A nanobody against an actinomycete globin

The site on this Actinomycetota globin poses a problem of mixed chemistry. Its largely helical surface places nonpolar side chains among lysines and carboxylates, so a binder has to cover the greasy parts without stripping water from charges it cannot pair. All structures and binding effects described here are predictions, and none has been measured.

The target sequence is: MKQPSENQESAPGSLHELVGNQWFVDLVERFYQGIESDPLLRPMYPEDLTDSKKWLTLFLQQYWGGQHKYQELRGHPQLRMRHMPFEISSAESIAWMKHMTFAVKQGELPLEIEENVLEYFAKTAEHMINKNETGLIL

The starting nanobody is: EVQLVESGGGLVQAGGSLRLFCAASGFTLIDDFMAWLRQAPGKRREWVALISDAGTKFYADSVKDRFTISRDNAKNTVSLQMNSLKPEDTAIYFCARVDIRNEMLWGQGTQVTVSS

Predicted structure:
């Protein structure tokens, strides 16, 4: 079967191909600015947010099709779940989603792609409530 | 003085529909992230639908494609249309607001009971 020719720019196969590494860095910075001022969520994070930002950035870059640096530096994703000491309630999950929604909306994605990214994060926020074990960094 | 009041709950047969309403008083909803949550007996309270100040909607997997959250800023209300109801949807449903300081305000809840 013949491939369709490129009569327009082809869509990227992953979000990472569309936006590159820096987009995720900027997303995580915007997200953590919200965390820093949130009296509900701030206590759940270390005083120094540097590592939290680094690991979330590397995780999202890998998840969306980037390099496997998260896995190389932190080991297999399953091994990281040992750093989840808190039960997450609906209040924390909603606040988390609010901050992530703001951060994503500032990222200037095409509407359909933005909706897909936000849906992924909504599922992440839901999983934080329903399972005390998350592979995701708060 | 500041409160959320839920209404529209009741008894409905499986496969039926209900529409819940949440009325805000003492503040306006216009800039708030709003939610519907539910709590079944012996279970944790879980969110089922969220709506941002800009109208972006999110749903828990268990209710996706069956529930629709809406806001009406002119009436200062949030609603939840619930279609194709199942017995596992039986719960007390709460409306919630997250303000700019991420403090949550909760209503007292409205009971939804879905009979088989």
């Amino acid at each position: 079967m013949k491939q369709p020719s490129e009569n327009q720019e082809s869509a990227p196969g992953s979000l990472h191909e569309l936006v590159g590494n820096q987009w995720f860095v900027d997303l995580v910075e915007r997200f953590y600015q919200g965390i820093e001022s949130d009296p509900l969520l701030r206590p759940m994070y270390p005083e120094d947010l540097t590592d939290s930002k680094k690991w979330l950035t590397l995780f999202l870059q890998q998840y969306w099709g980037g390099q496997h640096k998260y896995q190389e530096l932190r080991g297999h994703p399953q091994l990281r779940m040992r750093h989840m000491p808190f039960e997450i309630s609906s209040a924390e999950s909603i606040a988390w989603m609010k901050h992530m929604t703001f951060a994503v909306k500032q990222g200037e994605l095409p509407l359909e792609i933005e909706e897909n990214v936000l849906e992924y994060f909504a599922k992440t926020a839901e999983h934080m409530i329903n399972k005390n074990e998350t592979g995701l960094i708060l | 003085e500041v409160q959320l009041v839920e209404s529209g709950g009741g008894l409905v047969q499986a496969g039926g529909s209900l529409r819940l309403f949440c009325a805000a008083s003492g503040f306006t909803l216009i800039d708030d992230f709003m939610a519907w949550l539910r709590q079944a007996p012996g279970k944790r309270r879980e969110w089922v639908a969220l709506i941002s100040d800009a109208g972006t909607k999110f749903y828990a997997d268990s209710v996706k494609d069956r529930f629709t959250i809406s806001r009406d800023n002119a009436k200062n209300t949030v609603s939840l249309q619930m279609n194709s109801l199942k017995p596992e949807d039986t719960a007390i449903y709460f409306c919630a607001r997250v303000d700019i300081r991420n403090e949550m305000l909760w209503g007292q809840g409205t009971q939804v009971t879905v009979s088989s």

Residues are numbered sequentially along each chain, not by an antibody scheme, and every mutation is in the nanobody.

At the outset, the nanobody's Leu37, Trp47, Leu50 and Val98 gather around the target's Ile94. Its Phe33 lies against the target's Lys98 and Thr101, and its Phe58 against Met97, Leu118 and Ala122. Framework residues Arg44 and Lys64 form salt bridges with the target's Glu87 and Glu119, respectively.

The first variant changes leucine 50 to alanine and threonine 56 to serine, and is far inferior to the start by the score. No reliable pose emerges. Leu50 had covered the target's Ile94 and Met97, while Thr56 hydrogen-bonded to its Lys105. Serine keeps a hydroxyl, so lost nonpolar bulk at position 50 is the likelier cause, though the mutations are not separated.

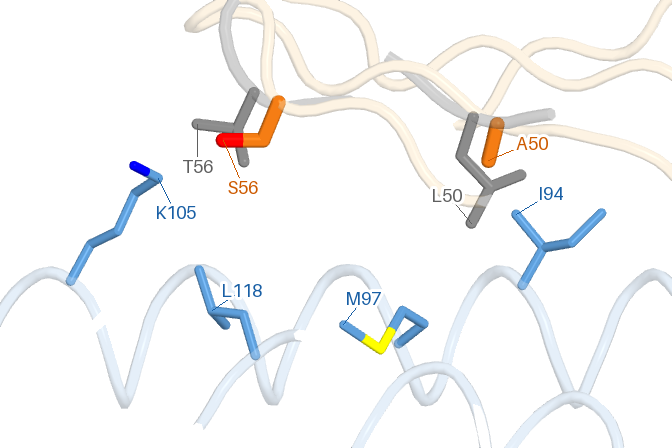
Leucine 50 to alanine and threonine 56 to serine near the target's Ile94, Met97 and Lys105, with old side chains gray, new ones orange and target residues blue. Here and below, any dashes link polar atoms that lie close in one sampled model; only those that persist from model to model count as bonds in the text.

Mutating alanine 54 to serine and methionine 104 to phenylalanine gives a far superior score, and both are carried forward. In CDR3, Met104 met only the target's Ala91, whereas Phe104 also reaches Leu40, Ile94 and Ala95. Ser54 just grazes the target's Lys105. The nanobody's Phe33 gains contact with Ile94, and its Asn102 loses a hydrogen bond to the target's Asp38. A flat ring covering more nonpolar surface plausibly explains the gain, but serine may contribute.

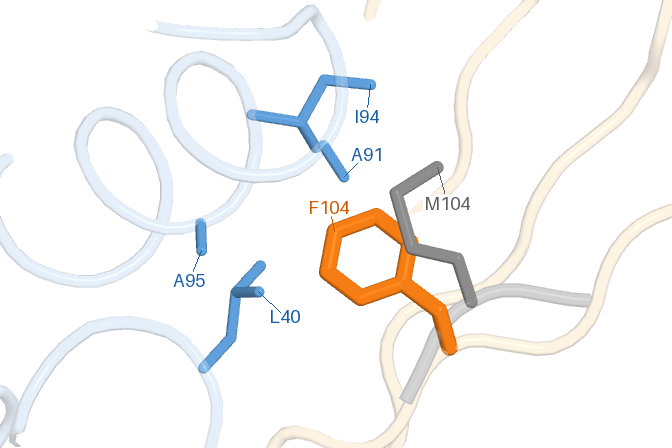
Methionine 104 to phenylalanine beside the target's Leu40, Ala91, Ile94 and Ala95.

With phenylalanine 58 to leucine and asparagine 102 to leucine, the variant scores far below the best design so far and has no dependable pose. Leucine offers less surface than the ring that spanned the target's Met97, Leu118 and Ala122. It also cannot replace the hydrogen bond from Asn102 to the target's Lys98. Either loss could be responsible.

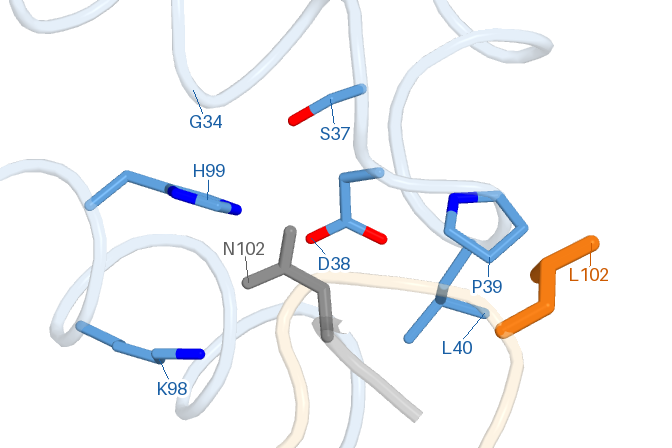
Asparagine 102 to leucine, laid onto the earlier pose, near the target's Ser37, Asp38, Lys98 and His99.

Tyrosine 59 to phenylalanine, together with isoleucine 100 to valine, proves superior by the score, and this becomes the best design so far. Before and after, position 59 only brushes the target's Glu126 and position 100 its Lys98. The contacts do not explain the gain.

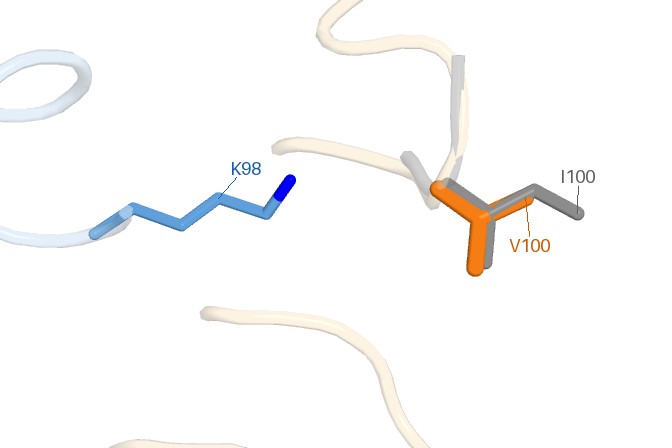
Isoleucine 100 to valine near the target's Lys98.

Aspartate 53 to glutamate is superior by the score and is retained. Neither acid makes a lasting contact with the target. Elsewhere, the nanobody's Arg44 now meets the target's Asn130 and its Phe58 reaches Thr101, so the longer side chain may act indirectly, by adjusting how CDR2 sits.

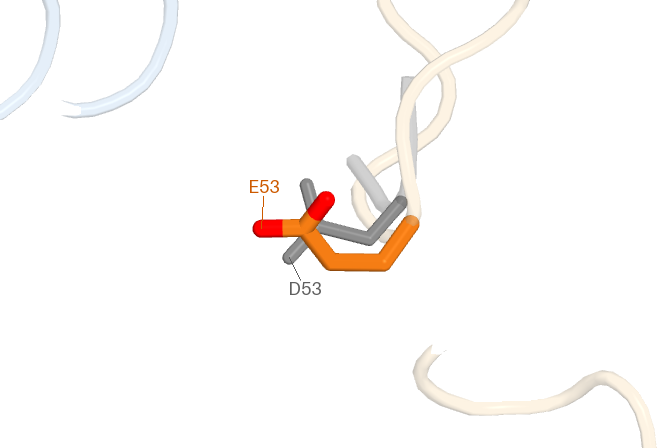
Aspartate 53 to glutamate, with no target residue close enough to be drawn.

A variant carrying serine 52 to valine and serine 54 to glycine is inferior by a wide margin. Val52 lies more fully against the target's Thr101, and the nanobody's Glu53 gains a salt bridge to Lys98. However, Gly54 leaves the target's Lys105, Thr56 loses its hydrogen bond to that lysine, and Ala35 parts from the target's Ile94. A branched side chain and a flexible glycine may together distort CDR2, costing more than the new contacts return.

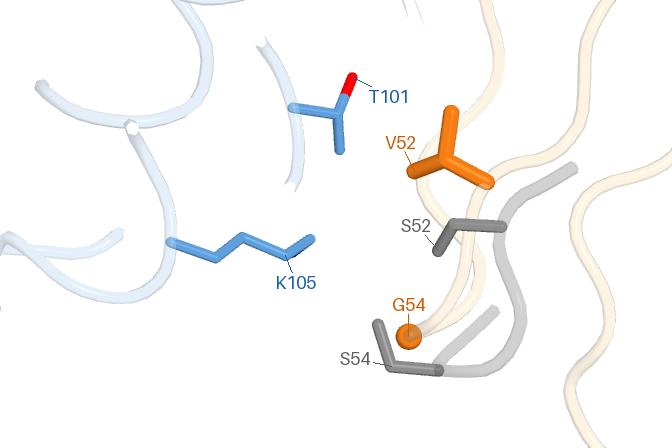
Serine 52 to valine and serine 54 to glycine near the target's Thr101 and Lys105.

Changing valine 98 to aspartate makes the score far inferior, and the pose becomes uncertain. Val98 rested against the target's Lys98, which might seem to invite an acid. Yet the target's Ala91, Ile94 and Ala95 are also close, and a carboxylate here probably sheds water without adequate compensation.

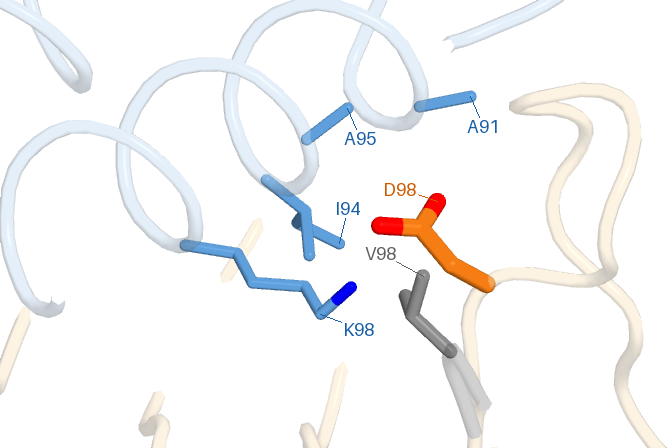
Valine 98 to aspartate, laid onto the earlier pose, near the target's Ala91, Ile94, Ala95 and Lys98.

The score is far inferior when arginine 101 is mutated to valine. Both residues merely skim the target's Pro39, so direct contact does not account for it. The nanobody's Phe33, Ala35 and Arg44 lose their respective contacts with the target's Met97, Ile94 and Asn130, suggesting that the arginine helps set the loop's shape or the overall fit.

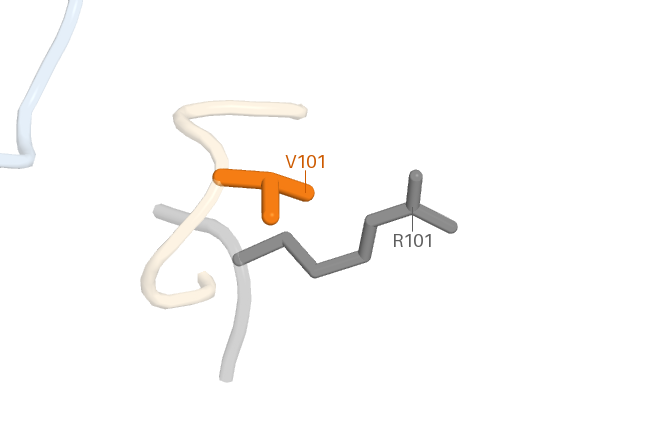
Arginine 101 to valine, with no target residue close enough to be drawn.

Aspartate 99 to alanine also yields a far inferior variant. The backbone hydrogen bond from this position to the target's Lys98 survives, but the one from Asn102 disappears, and the nanobody's Phe33 leaves the target's Met97. The aspartate side chain may organize CDR3 so that its neighbors can reach their partners.

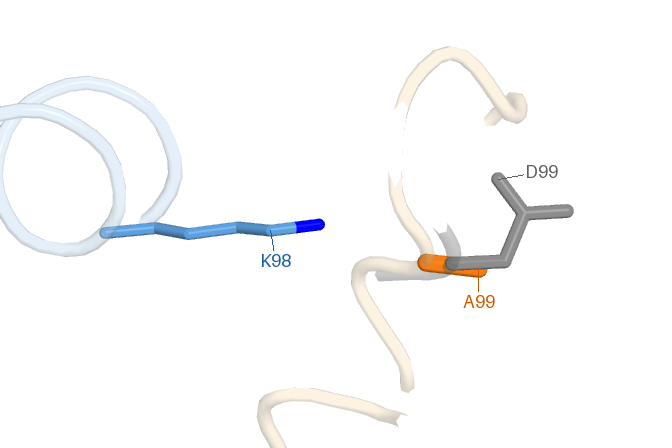
Aspartate 99 to alanine beside the target's Lys98.

Pairing phenylalanine 58 to tyrosine with valine 98 to glutamate is far inferior by the score, with no credible pose. Tyrosine brings a hydroxyl to the largely nonpolar patch around the target's Met97 and Leu118. Glutamate puts an acid where aspartate alone was costly, so that mutation may suffice and tyrosine cannot be judged separately.

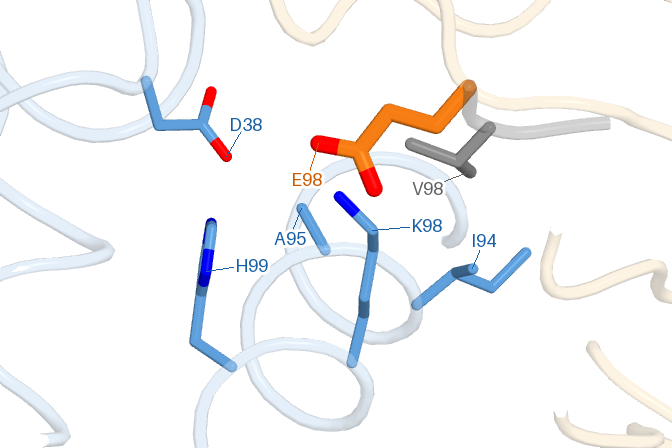
Valine 98 to glutamate, laid onto the earlier pose, near the target's Ile94, Ala95 and Lys98.

Phenylalanine 33 to aspartate and aspartate 99 to glutamine give a far inferior score. The model finds no settled pose. A small charged group replaces the CDR1 ring that covered the target's Ile94, Met97, Lys98 and Thr101, and position 99 again loses its carboxylate. Both changes are plausible liabilities.

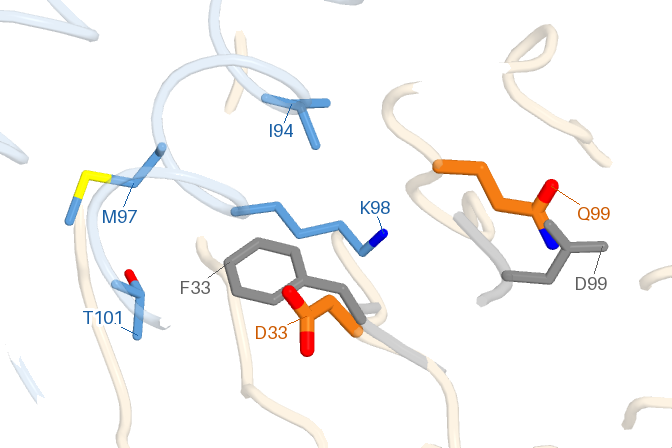
Phenylalanine 33 to aspartate and aspartate 99 to glutamine, laid onto the earlier pose, near the target's Ile94, Met97, Lys98 and Thr101.

The variant with phenylalanine 33 to valine and phenylalanine 104 to methionine ranks as far inferior and lacks a trustworthy pose. Both rings that touched the target's Ile94 are gone. The replacements are still hydrophobic, which suggests that size and shape matter as well as greasiness.

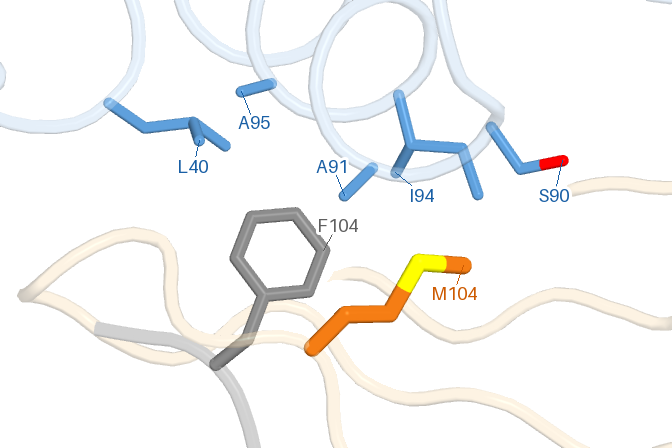
Phenylalanine 104 to methionine near the target's Leu40, Ala91, Ile94 and Ala95.

Asparagine 102 to tyrosine, combined with phenylalanine 104 to tryptophan, is far inferior by the score. Asn102 had hydrogen-bonded to the target's Ser37 backbone and Lys98 and touched Asp38, whereas Tyr102 finds no stable partner. Trp104 keeps the target's Ala91, Ile94 and Ala95 but misses Leu40. Although CDR2 gains polar contacts, the nanobody's Phe33 slips off Ile94 and Met97, as if the bulkier CDR3 displaced it.

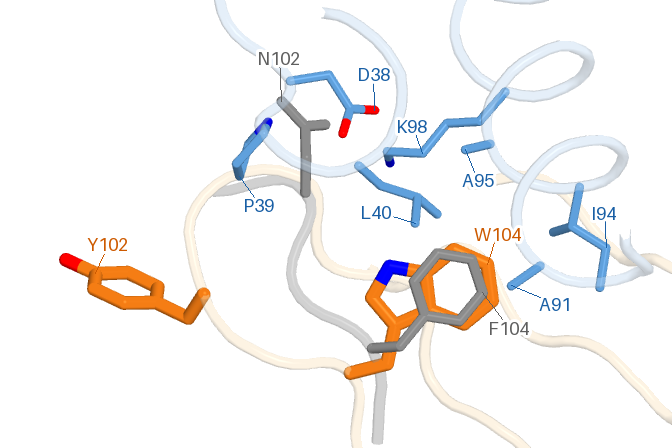
Asparagine 102 to tyrosine and phenylalanine 104 to tryptophan near the target's Asp38, Leu40, Ile94 and Lys98.

Mutating phenylalanine 33 to valine and phenylalanine 59 to leucine leaves the score far inferior and the pose unresolved. Phe59 had hardly touched the target's Glu126, so suspicion falls on the loss of the broad Phe33 contact, although a structural role for position 59 is possible.

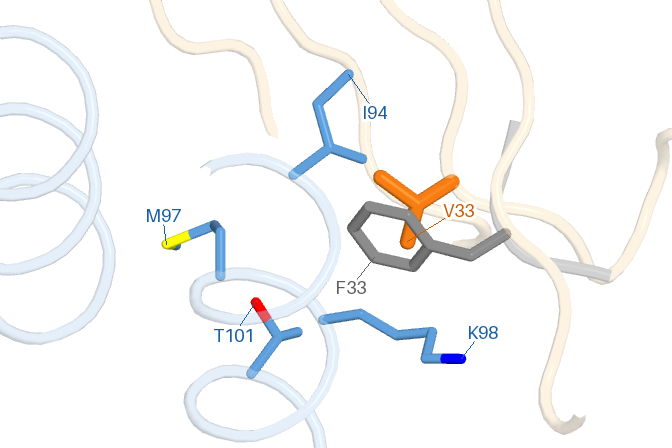
Phenylalanine 33 to valine near the target's Ile94, Met97, Lys98 and Thr101.

For arginine 101 to phenylalanine with asparagine 102 to tyrosine, the score is again far inferior. Phe101 makes no persistent contact. This time Tyr102 lies against the target's Asp38, Lys98 and His99 and hydrogen-bonds to the histidine, but asparagine's bonds to Ser37 and Lys98 are lost. Since replacing Arg101 alone was costly, tyrosine need not be the cause.

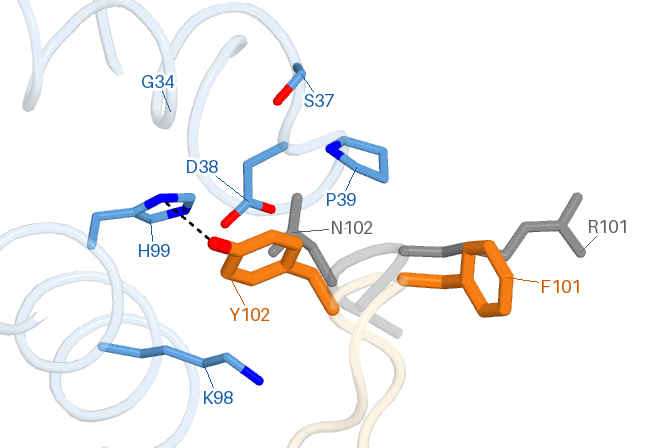
Arginine 101 to phenylalanine and asparagine 102 to tyrosine near the target's Ser37, Asp38, Pro39, Lys98 and His99.

Phenylalanine 33 to tryptophan leaves the score essentially unchanged, and phenylalanine stays. The indole still covers the target's Met97, Lys98 and Thr101, though not Ile94. The nanobody's Asn102 gains a hydrogen bond to the target's His99, while a few packing contacts elsewhere lapse. A larger aromatic seems tolerated here without advantage.

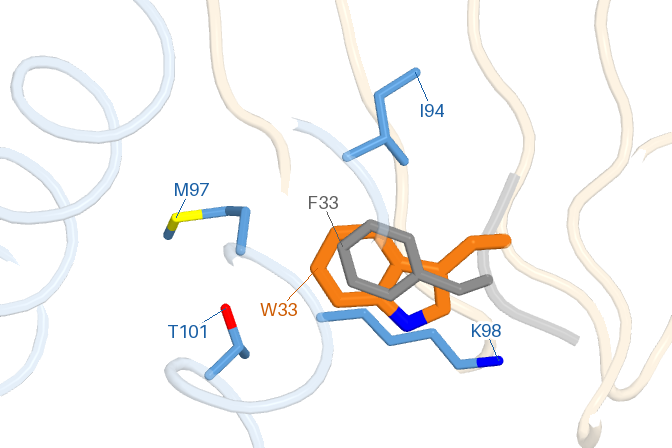
Phenylalanine 33 to tryptophan near the target's Ile94, Met97, Lys98 and Thr101.

Leucine 29 to isoleucine with phenylalanine 58 to valine is far inferior by the score. Position 29 has no steady contact in either form. Val58 retains the target's Met97 and Ala122 but no longer reaches Thr101 or Leu118, so incomplete coverage of this patch is the more likely cause.

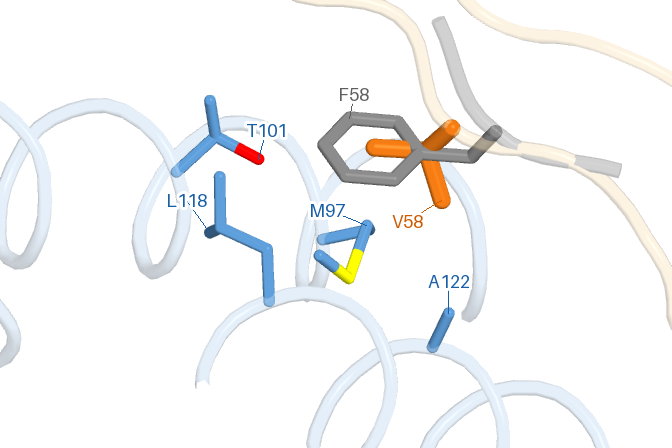
Phenylalanine 58 to valine near the target's Met97, Thr101, Leu118 and Ala122.

The best design overall carries aspartate 53 to glutamate, alanine 54 to serine, tyrosine 59 to phenylalanine, isoleucine 100 to valine and methionine 104 to phenylalanine. It is far superior to the start by the score, and its interface is predicted with confidence.

Its sequence is: EVQLVESGGGLVQAGGSLRLFCAASGFTLIDDFMAWLRQAPGKRREWVALISESGTKFFADSVKDRFTISRDNAKNTVSLQMNSLKPEDTAIYFCARVDVRNEFLWGQGTQVTVSS

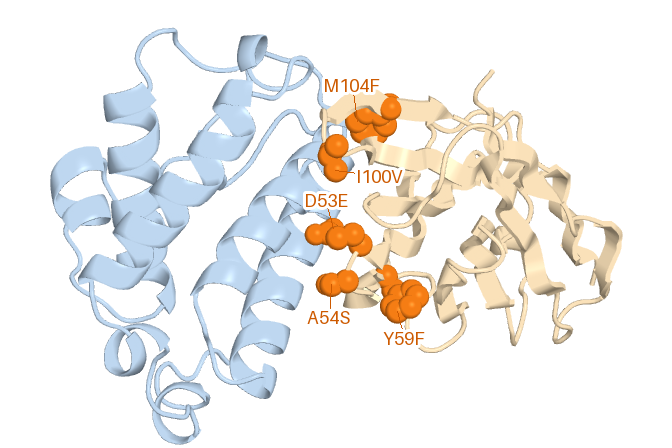
The whole final complex, with the target pale blue, the nanobody pale orange and the side chains that differ from the start as orange spheres.

The predictions favor a binder that covers the target's Ile94, Met97 and their neighbors with well-fitted nonpolar groups. In the nanobody, that means phenylalanine or tryptophan at 33, phenylalanine at 58 and 104, leucine at 50 and valine at 98, with Ala35, Leu37 and Trp47 completing the cover. At the rim, the favored design has Thr56 bonding to the target's Lys105, Asn102 to Ser37 and Lys98, and the Arg44 and Lys64 salt bridges. Its Glu53, Asp99 and Arg101 are preferred despite little direct side-chain contact.

The predictions disfavor an acid at nanobody position 98 and the replacement of Asp99 or Arg101 with small nonpolar residues. With less certainty, because these mutations came in pairs, they also disfavor shrinking the central hydrophobic side chains or adding bulk at 102 and 104. A new salt bridge or hydrogen bond is not expected to strengthen binding if the surrounding fit loosens.